# Nanobody replacements at the surface of Acidianus PqqD

Target, the pyrroloquinoline quinone biosynthesis peptide chaperone PqqD from Acidianus: MSFFNIKNKVKLRKEKNGTVLFDIENEKVYVLNSTAEEIINKIKEGKSLEEIIKELKEEYQDPENKIEDDVRKFIDNLREAGILVDSK

Starting binder, a 117-residue nanobody: QVQLQESGGGLVQAGGSLRLSCAASGSDSYIYRMGWYRQAPGKQRELVAVIVRGRPNYADSVKGRFTISRDNAKNTVYLQMDSLRPEDTAVYYCNAEVFGSVVGGYWGQGTQVTVSS

A model of the two together, with the target as the first chain:
């Protein structure tokens, strides 16, 4: 099971067009769409990568089975940017 | 890169019907949200209809007259427009958003709908 933490200096603010993620330490701003926000919220709830993928596949019709790869790519991007770190 | 191709616009008399189509291509990512916006001359672009997880939402001005639907296997969204009125005259734009993105959605070039009295 894979767990992640959000770096403490990262702040989130809900806006009209999405959720804005502020990485204060690196002075970077990201605009997350609603599914990216869903992934981040599940991470904040302490869910594993496997639990996150399972829940999202139950919520969305995914006939081409694309959601797992999309979630992994998003998480990997945030890990490479230093926004997420592995835990335990 | 998602590319959106709209079709089905045209000239129609008031009370008539049109069906718009929008096909999405060019992405391996899941397109979780598709929708239609419109812009009349001199006005701001406004939401017409959106579909997420098979659930439609409509602007008040089109409820009961317009129906949005989606074929997930084809990544194609449709807008059935019935009981058309002159105030429905606008350029209609297709919009799509992909799963797990840090930057917002994609837009088509637009298709003109003109409703004559």
């Amino acid at each position: 099971m894979s767990f992640f933490n959000i770096k403490n200096k990262v702040k989130l603010r809900k806006e009209k067009n999405g959720t804005v993620l502020f990485d204060i330490e690196n002075e970077k701003v990201y605009v997350l769409n609603s599914t990216a926000e869903e992934i981040i919220n599940k991470i904040k709830e302490g869910k594993s990568l496997e639990e996150i993928i399972k829940e999202l596949k139950e919520e969305y019709q995914d006939p081409e089975n694309k959601i797992e790869d999309d979630v992994r790519k998003f998480i990997d991007n945030l890990r490479e940017a230093g926004i997420l770190v592995d835990s335990k | 890169q998602v590319q959106l191709q709209e079709s089905g616009g045209g000239l129609v008399q008031a009370g008539g019907s049109l069906r718009l189509s929008c096909a999405a291509s060019g992405s391996d990512s899941y397109i979780y949200r598709m929708g239609w916006y419109r812009q009349a001359p001199g006005k701001q672009r406004e939401l017409v209809a959106v579909i997420v997880r098979g659930r439609p939402n409509y602007a008040d001005s089109v409820k009961g007259r317009f129906t949005i639907s989606r074929d997930n296997a084809k990544n194609t969204v449709y807008l059935q427009m019935d009981s058309l009125r002159p105030e429905d005259t606008a350029v209609y734009y297709c919009n799509a958003e992909v799963f797990g993105s840090v930057v917002g959605g994609y837009w088509g070039q637009g298709t003109q709908v003109t409703v004559s009295s």

The site on the target comprises a strand (Val31, Leu32), the adjoining Asn33, a loop (Tyr60 to Asp62) and helical residues including Thr35, Leu56, Glu59, Ile67, Asp70 and Phe74. Numbering is sequential along each chain and follows no antibody scheme.

None of these binders has been made or tested; all structures and outcomes are computed. Each step applies replacements to the template, the best design so far.

## Step 1: R53K and G100A

Binder Arg53, in CDR2, rests against target Tyr60, and Gly100, in CDR3, hydrogen-bonds through its backbone to target Thr35. Once R53K and G100A are introduced, the predicted interaction strengthens greatly, and this variant becomes the template.

Lys53 reaches target Glu59 as well as Tyr60. Ala100 keeps the backbone bond and sets its methyl group against target Phe74. Better charge pairing and added nonpolar contact may both contribute.

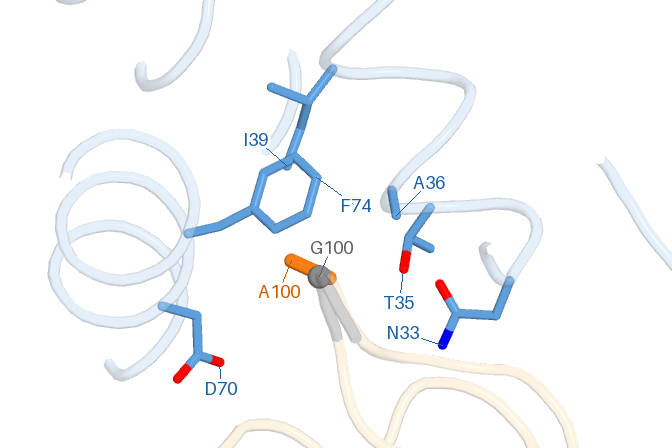
G100A near target Thr35 and Phe74, with the old side chain gray, the new one orange and target residues blue. In every panel, a dashed line is a polar contact in that particular model; a bond that most other predictions lack is treated as absent in the text.

## Step 2: D28S and A100G

Binder Asp28, in CDR1, grazes target Lys66 and Asp70, while Ala100 touches target Phe74. Variant D28S/A100G behaves as a poorer binder in the prediction and is set aside.

Ser28 remains peripheral, and Gly100 loses the Phe74 contact. The missing methyl is the likelier cause, though this pair does not isolate it.

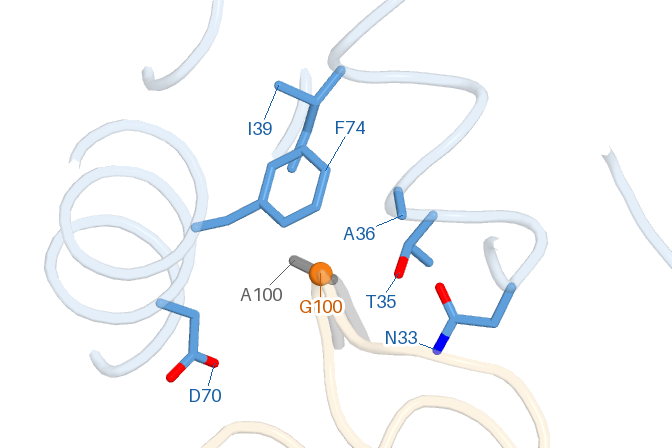
A100G beside target Thr35 and Phe74.

## Step 3: D28T and S101Y

Binder Asp28 lies at the rim, and Ser101, in CDR3, makes backbone hydrogen bonds to target Asn33. According to the prediction, D28T with S101Y makes the binder worse at holding the target. The template stands.

Thr28 only skims target Lys66 and Asp70. Tyr101 keeps the backbone-to-backbone bond with Asn33 but loses the other, perhaps because its bulky ring shifts the loop.

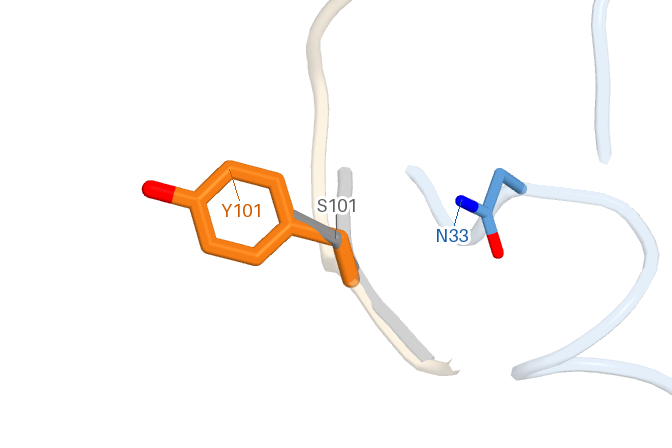
S101Y next to target Asn33.

## Step 4: Y30F

Binder Tyr30, in CDR1, lies against target Tyr60, Gln61, Asp62 and Ile67, with its hydroxyl bonded to the Gln61 backbone. Once Y30F is introduced, the modelled interaction strengthens, and Phe30 joins the template.

The ring contacts and a backbone bond to target Asp70 survive without the hydroxyl. Binder framework residue Asn72 gains contact with target Pro63, while binder Tyr32 loses contact with target Asn33. The hydroxyl's bond may not have repaid the cost of removing that group from water.

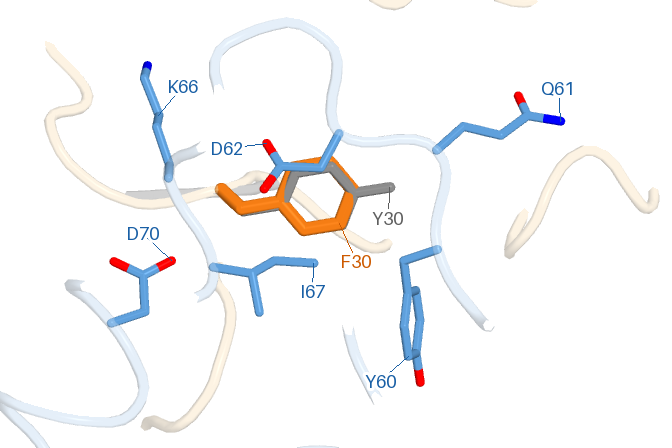
Y30F among target Tyr60, Gln61, Asp62 and Ile67.

## Step 5: K53E and S101D

In this template, binder Lys53 forms a salt bridge with target Glu59, and Ser101 bonds to target Asn33. Variant K53E/S101D behaves as a severely compromised binder in the prediction and is dropped.

No reliable bound arrangement emerges. Glu53 would plausibly repel Glu59, and Asp101 adds further negative charge near an already acidic site.

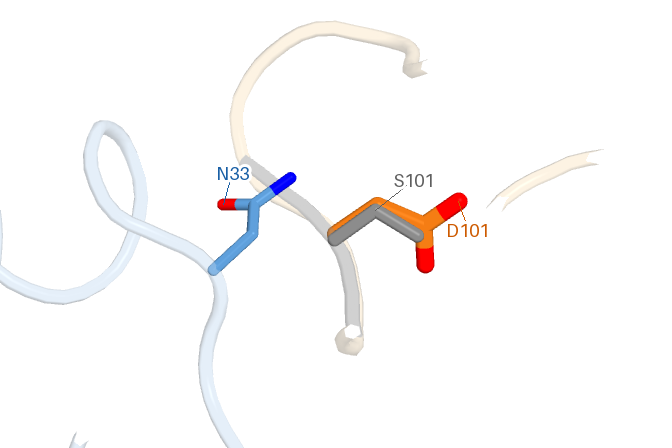
S101D with target Asn33.

## Step 6: V52E and A100G

Binder Val52, in CDR2, has no lasting target contact, whereas Ala100 meets target Phe74. According to the prediction, V52E with A100G makes the binder far worse at holding the target, so neither is kept.

Glu52 brushes target Tyr60, Gly100 gives up Phe74, and binder Asn72 parts from target Pro63. Lost packing probably contributes, but the share of each replacement is unresolved.

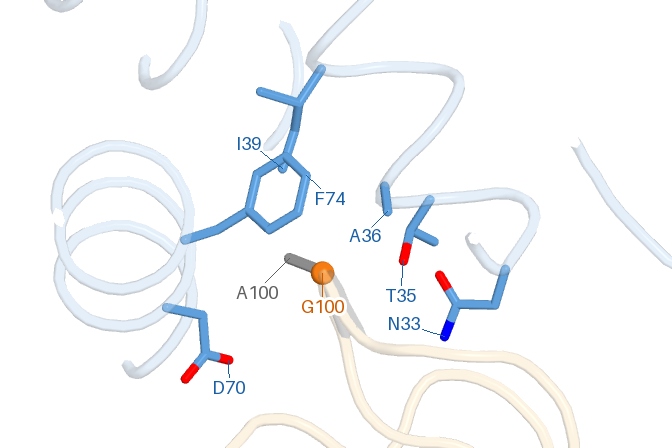
A100G with target Thr35, Ala36 and Phe74.

## Step 7: S27L and S101F

Binder Ser27, in CDR1, and Ser101 bond through their backbones to target Lys66 and Asn33, respectively. Once S27L and S101F are introduced, the computed interaction weakens sharply, and the template is retained.

Leu27 preserves its bond. Phe101 reaches target Phe74 but loses its bonds to Asn33, suggesting that the new ring contact pulls the loop out of its backbone pairing.

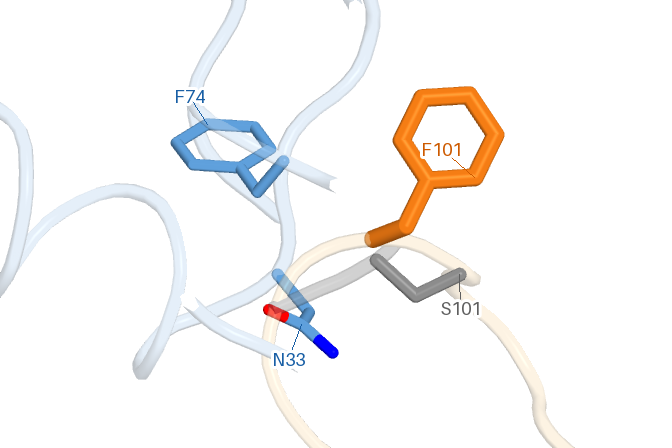
S101F with target Asn33 and Phe74.

## Step 8: F30S

The ring of binder Phe30 covers target Ile67 and the loop from Tyr60 to Asp62. Variant F30S is predicted to behave as a much weaker binder and is discarded.

The binder can no longer be placed with confidence. Serine is presumably too small and polar to cover the surface that the ring occupies.

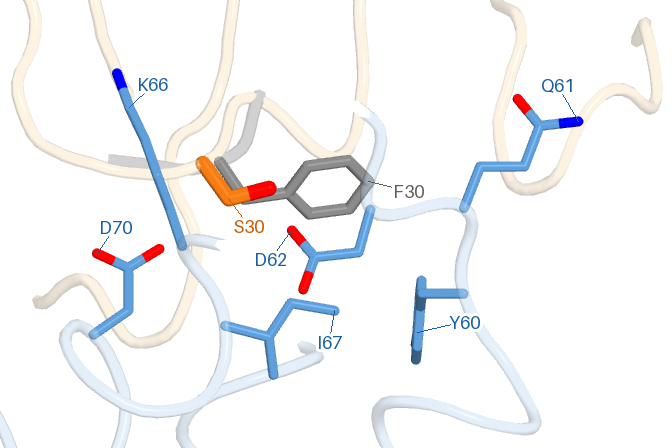
F30S near target Tyr60, Gln61, Asp62 and Ile67.

## Step 9: A100G

Binder Ala100 bonds to target Thr35 and touches target Phe74. According to the prediction, A100G alone makes the binder worse at holding the target, so alanine stays.

Gly100 retains the backbone bond but not the Phe74 contact, and binder Asn72 again leaves target Pro63. This isolates the value of the methyl, which may both fill a small space and restrain the loop.

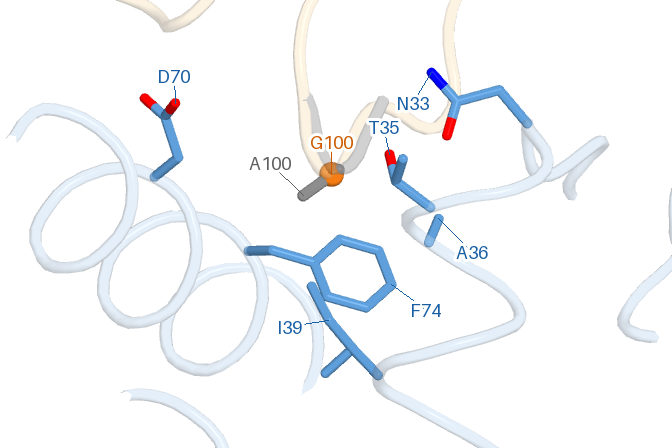
A100G shown with target Thr35, Ile39 and Phe74.

## Step 10: F30D and A100L

Binder Phe30 leans on the target's Tyr60 loop, and Ala100 sits by target Thr35 and Phe74. Once F30D and A100L are introduced, the predicted interaction weakens greatly. Neither is carried forward.

The variant has no dependable pose. Aspartate puts a charge in place of the ring, and leucine may overcrowd the alanine's space. Because losing the ring is already so costly in step 8, leucine cannot be judged separately.

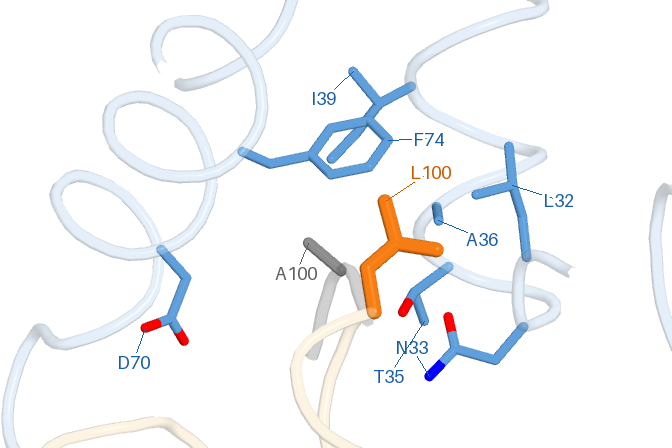
A100L, with the variant laid onto the earlier design's pose, near target Leu32, Thr35 and Phe74.

## Step 11: F99L and V103Y

In CDR3, binder Phe99 nestles among target Thr35, Leu56, Tyr60, Ile67, Asp70 and Val71, and Val103 pairs its backbone with target Val31. Variant F99L/V103Y behaves as a far poorer binder in the model, leaving the template unchanged.

Tyr103 keeps the pairing, but Leu99 loses Leu56, Tyr60 and Val71. Elsewhere, binder Lys53 gains packing against target Glu59, and Asn72 loses target Pro63. An underfilled hydrophobic pocket is the likeliest explanation.

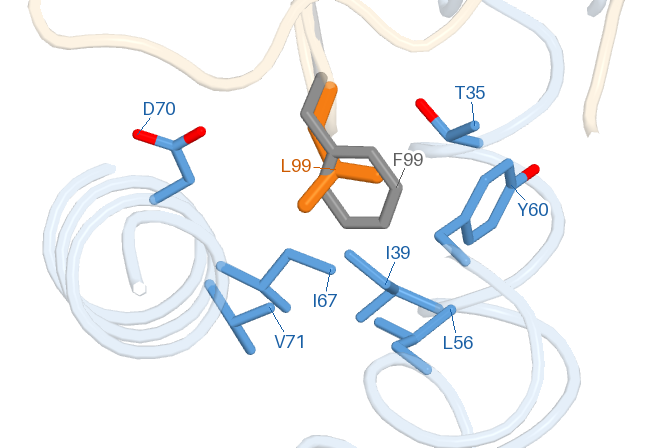
F99L amid target Leu56, Tyr60, Ile67 and Val71.

## Step 12: V52E

Binder Val52 makes no persistent contact with the target. According to the prediction, V52E leaves the binder about as good at holding the target as before, and it is not adopted.

Glu52 gains a hydrogen bond to target Tyr60, which may only offset the cost of desolvating its charge. Step 6 thus fares worse than its separate replacements suggest, for reasons the contacts do not settle.

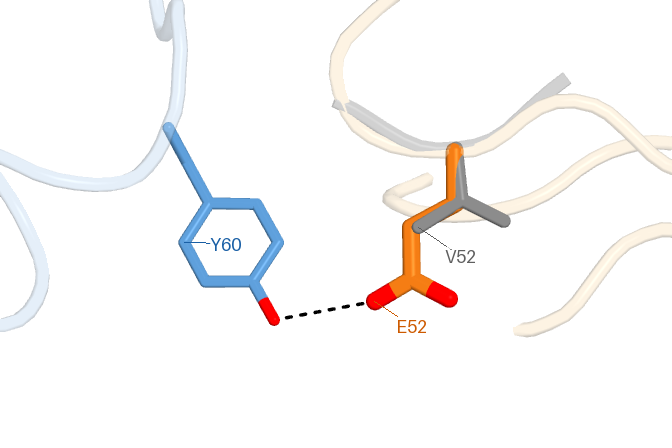
V52E beside target Tyr60.

## Step 13: K53R and V103I

Binder Lys53 engages target Glu59 and Tyr60, while Val103 bonds to target Val31. Once K53R and V103I are introduced, the modelled interaction weakens, and the template stands.

Arg53 keeps Tyr60 but lacks the salt bridge, and Ile103 loses its backbone bond. Either loss could matter; even conservative replacements appear able to disturb the geometry of polar contacts.

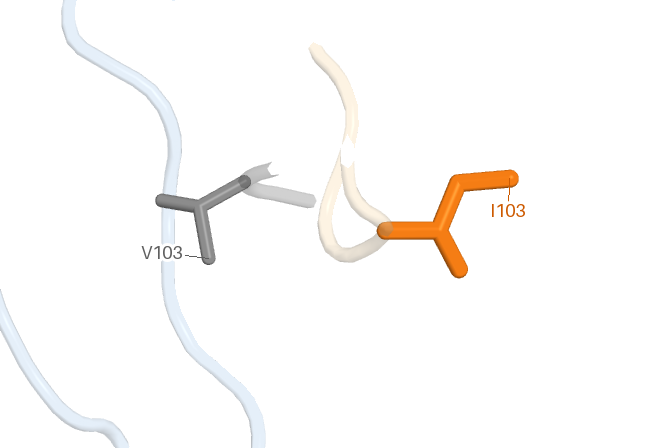
V103I, with the old binder laid onto the new pose and no target residue close enough to draw.

## Step 14: S29H and Y32G

In CDR1, binder Ser29 hydrogen-bonds to target Asp70, and Tyr32 bonds to target Ser34 while contacting Thr35 and Tyr60. Variant S29H/Y32G behaves as a heavily compromised binder in the prediction and is dropped.

His29 still bonds to Asp70, but Gly32 retains only a glancing contact with Tyr60. Losing the ring probably outweighs gains elsewhere, including a salt bridge from binder Lys53 to target Glu38.

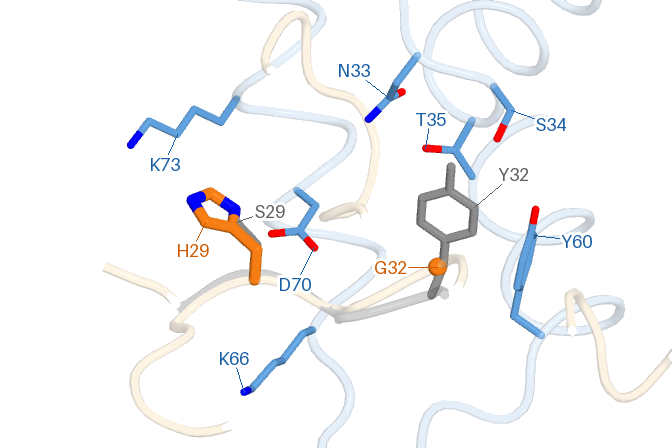
Y32G and S29H with target Ser34, Thr35, Tyr60 and Asp70.

## Step 15: F30Y and K53R

Binder Phe30 lies along the target's Tyr60 loop, and Lys53 pairs with target Glu59. According to the prediction, F30Y with K53R makes the binder worse at holding the target, so both reversions are set aside.

Tyr30 recovers its bond to target Gln61, and binder Tyr32 again touches target Asn33, but Arg53 forms no salt bridge. The outcome agrees with step 4, leaving arginine's own cost uncertain.

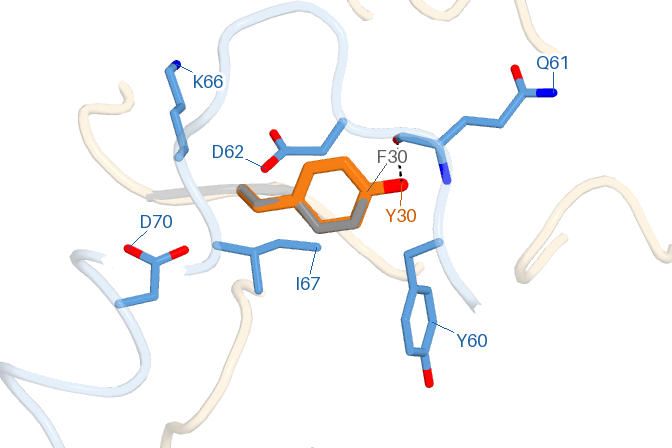
F30Y beside target Tyr60, Gln61 and Ile67.

## Step 16: V98A and G104P

In CDR3, binder Val98 bonds through its backbone to target Asn33, and Gly104 has no sustained target contact. Once V98A and G104P are introduced, the predicted interaction strengthens, and both enter the template.

Ala98 keeps the bond, Pro104 gains no steady contact, and binder Asn72 loses a hydrogen bond to target Gln61. These contacts do not explain the gain. Proline may stiffen the loop, or alanine may let it settle more easily.

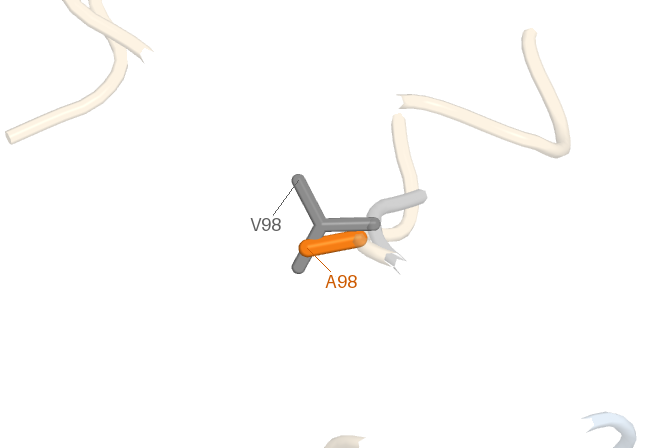
V98A, with no target residue near enough to draw.

## Step 17: S27N and F99L

Binder Ser27 bonds to target Lys66, and Phe99 fills the pocket lined by target Leu56, Tyr60 and Ile67. Variant S27N/F99L is computed to behave as a much weaker binder and is not kept.

The prediction yields no trustworthy complex. As in step 11, the smaller side chain at position 99 is the main suspect, though it again comes with another replacement.

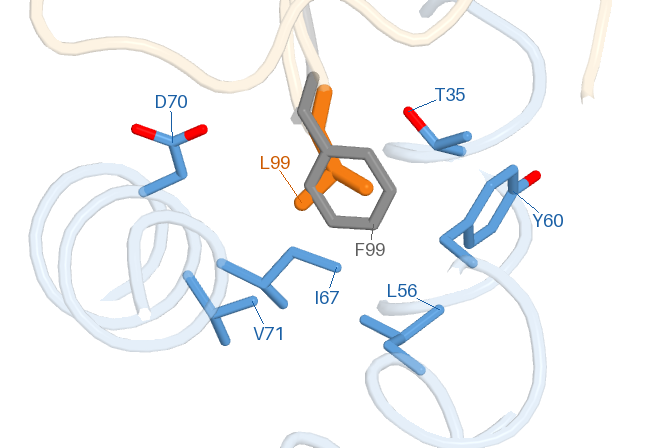
F99L among target Thr35, Leu56, Tyr60 and Ile67.

## The final design: Y30F, R53K, V98A, G100A and G104P

The best design overall is the template from step 16: QVQLQESGGGLVQAGGSLRLSCAASGSDSFIYRMGWYRQAPGKQRELVAVIVKGRPNYADSVKGRFTISRDNAKNTVYLQMDSLRPEDTAVYYCNAEAFASVVPGYWGQGTQVTVSS

It is predicted to bind far better than the starting nanobody, and its modelled interface carries moderate confidence.

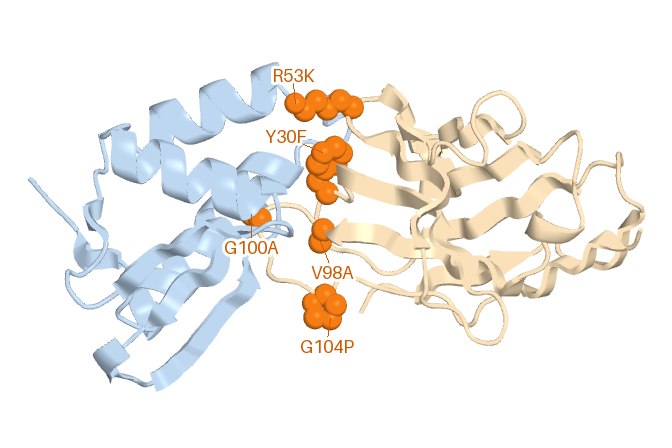
The final complex, with the target pale blue, the binder pale orange and side chains that differ from the start as orange spheres.

## What this target wants from a binder

The predictions favor aromatic side chains at binder positions 30, 32 and 99, gathered around target Tyr60. The evidence is most direct at position 30, where phenylalanine outperforms tyrosine and far outperforms serine. Support for Tyr32 and the pocket-filling Phe99 comes from paired replacements.

In CDR3, they favor alanine over glycine at position 100, against target Phe74, and backbone pairing from binder Ser101 and Val103 to target Asn33 and Val31. Ala98 and Pro104 help as a pair, possibly through loop shape. In CDR2, lysine at position 53 appears to suit target Glu59, although that position is never changed alone.

The predictions argue against shrinking the aromatic residues and, less directly, against bulky rings at position 101 or acidic side chains at positions 53 and 101. An extra hydrogen bond, as with Tyr30 or Glu52, does not by itself improve predicted binding; well-fitted nonpolar contacts and intact backbone pairing appear to count for more.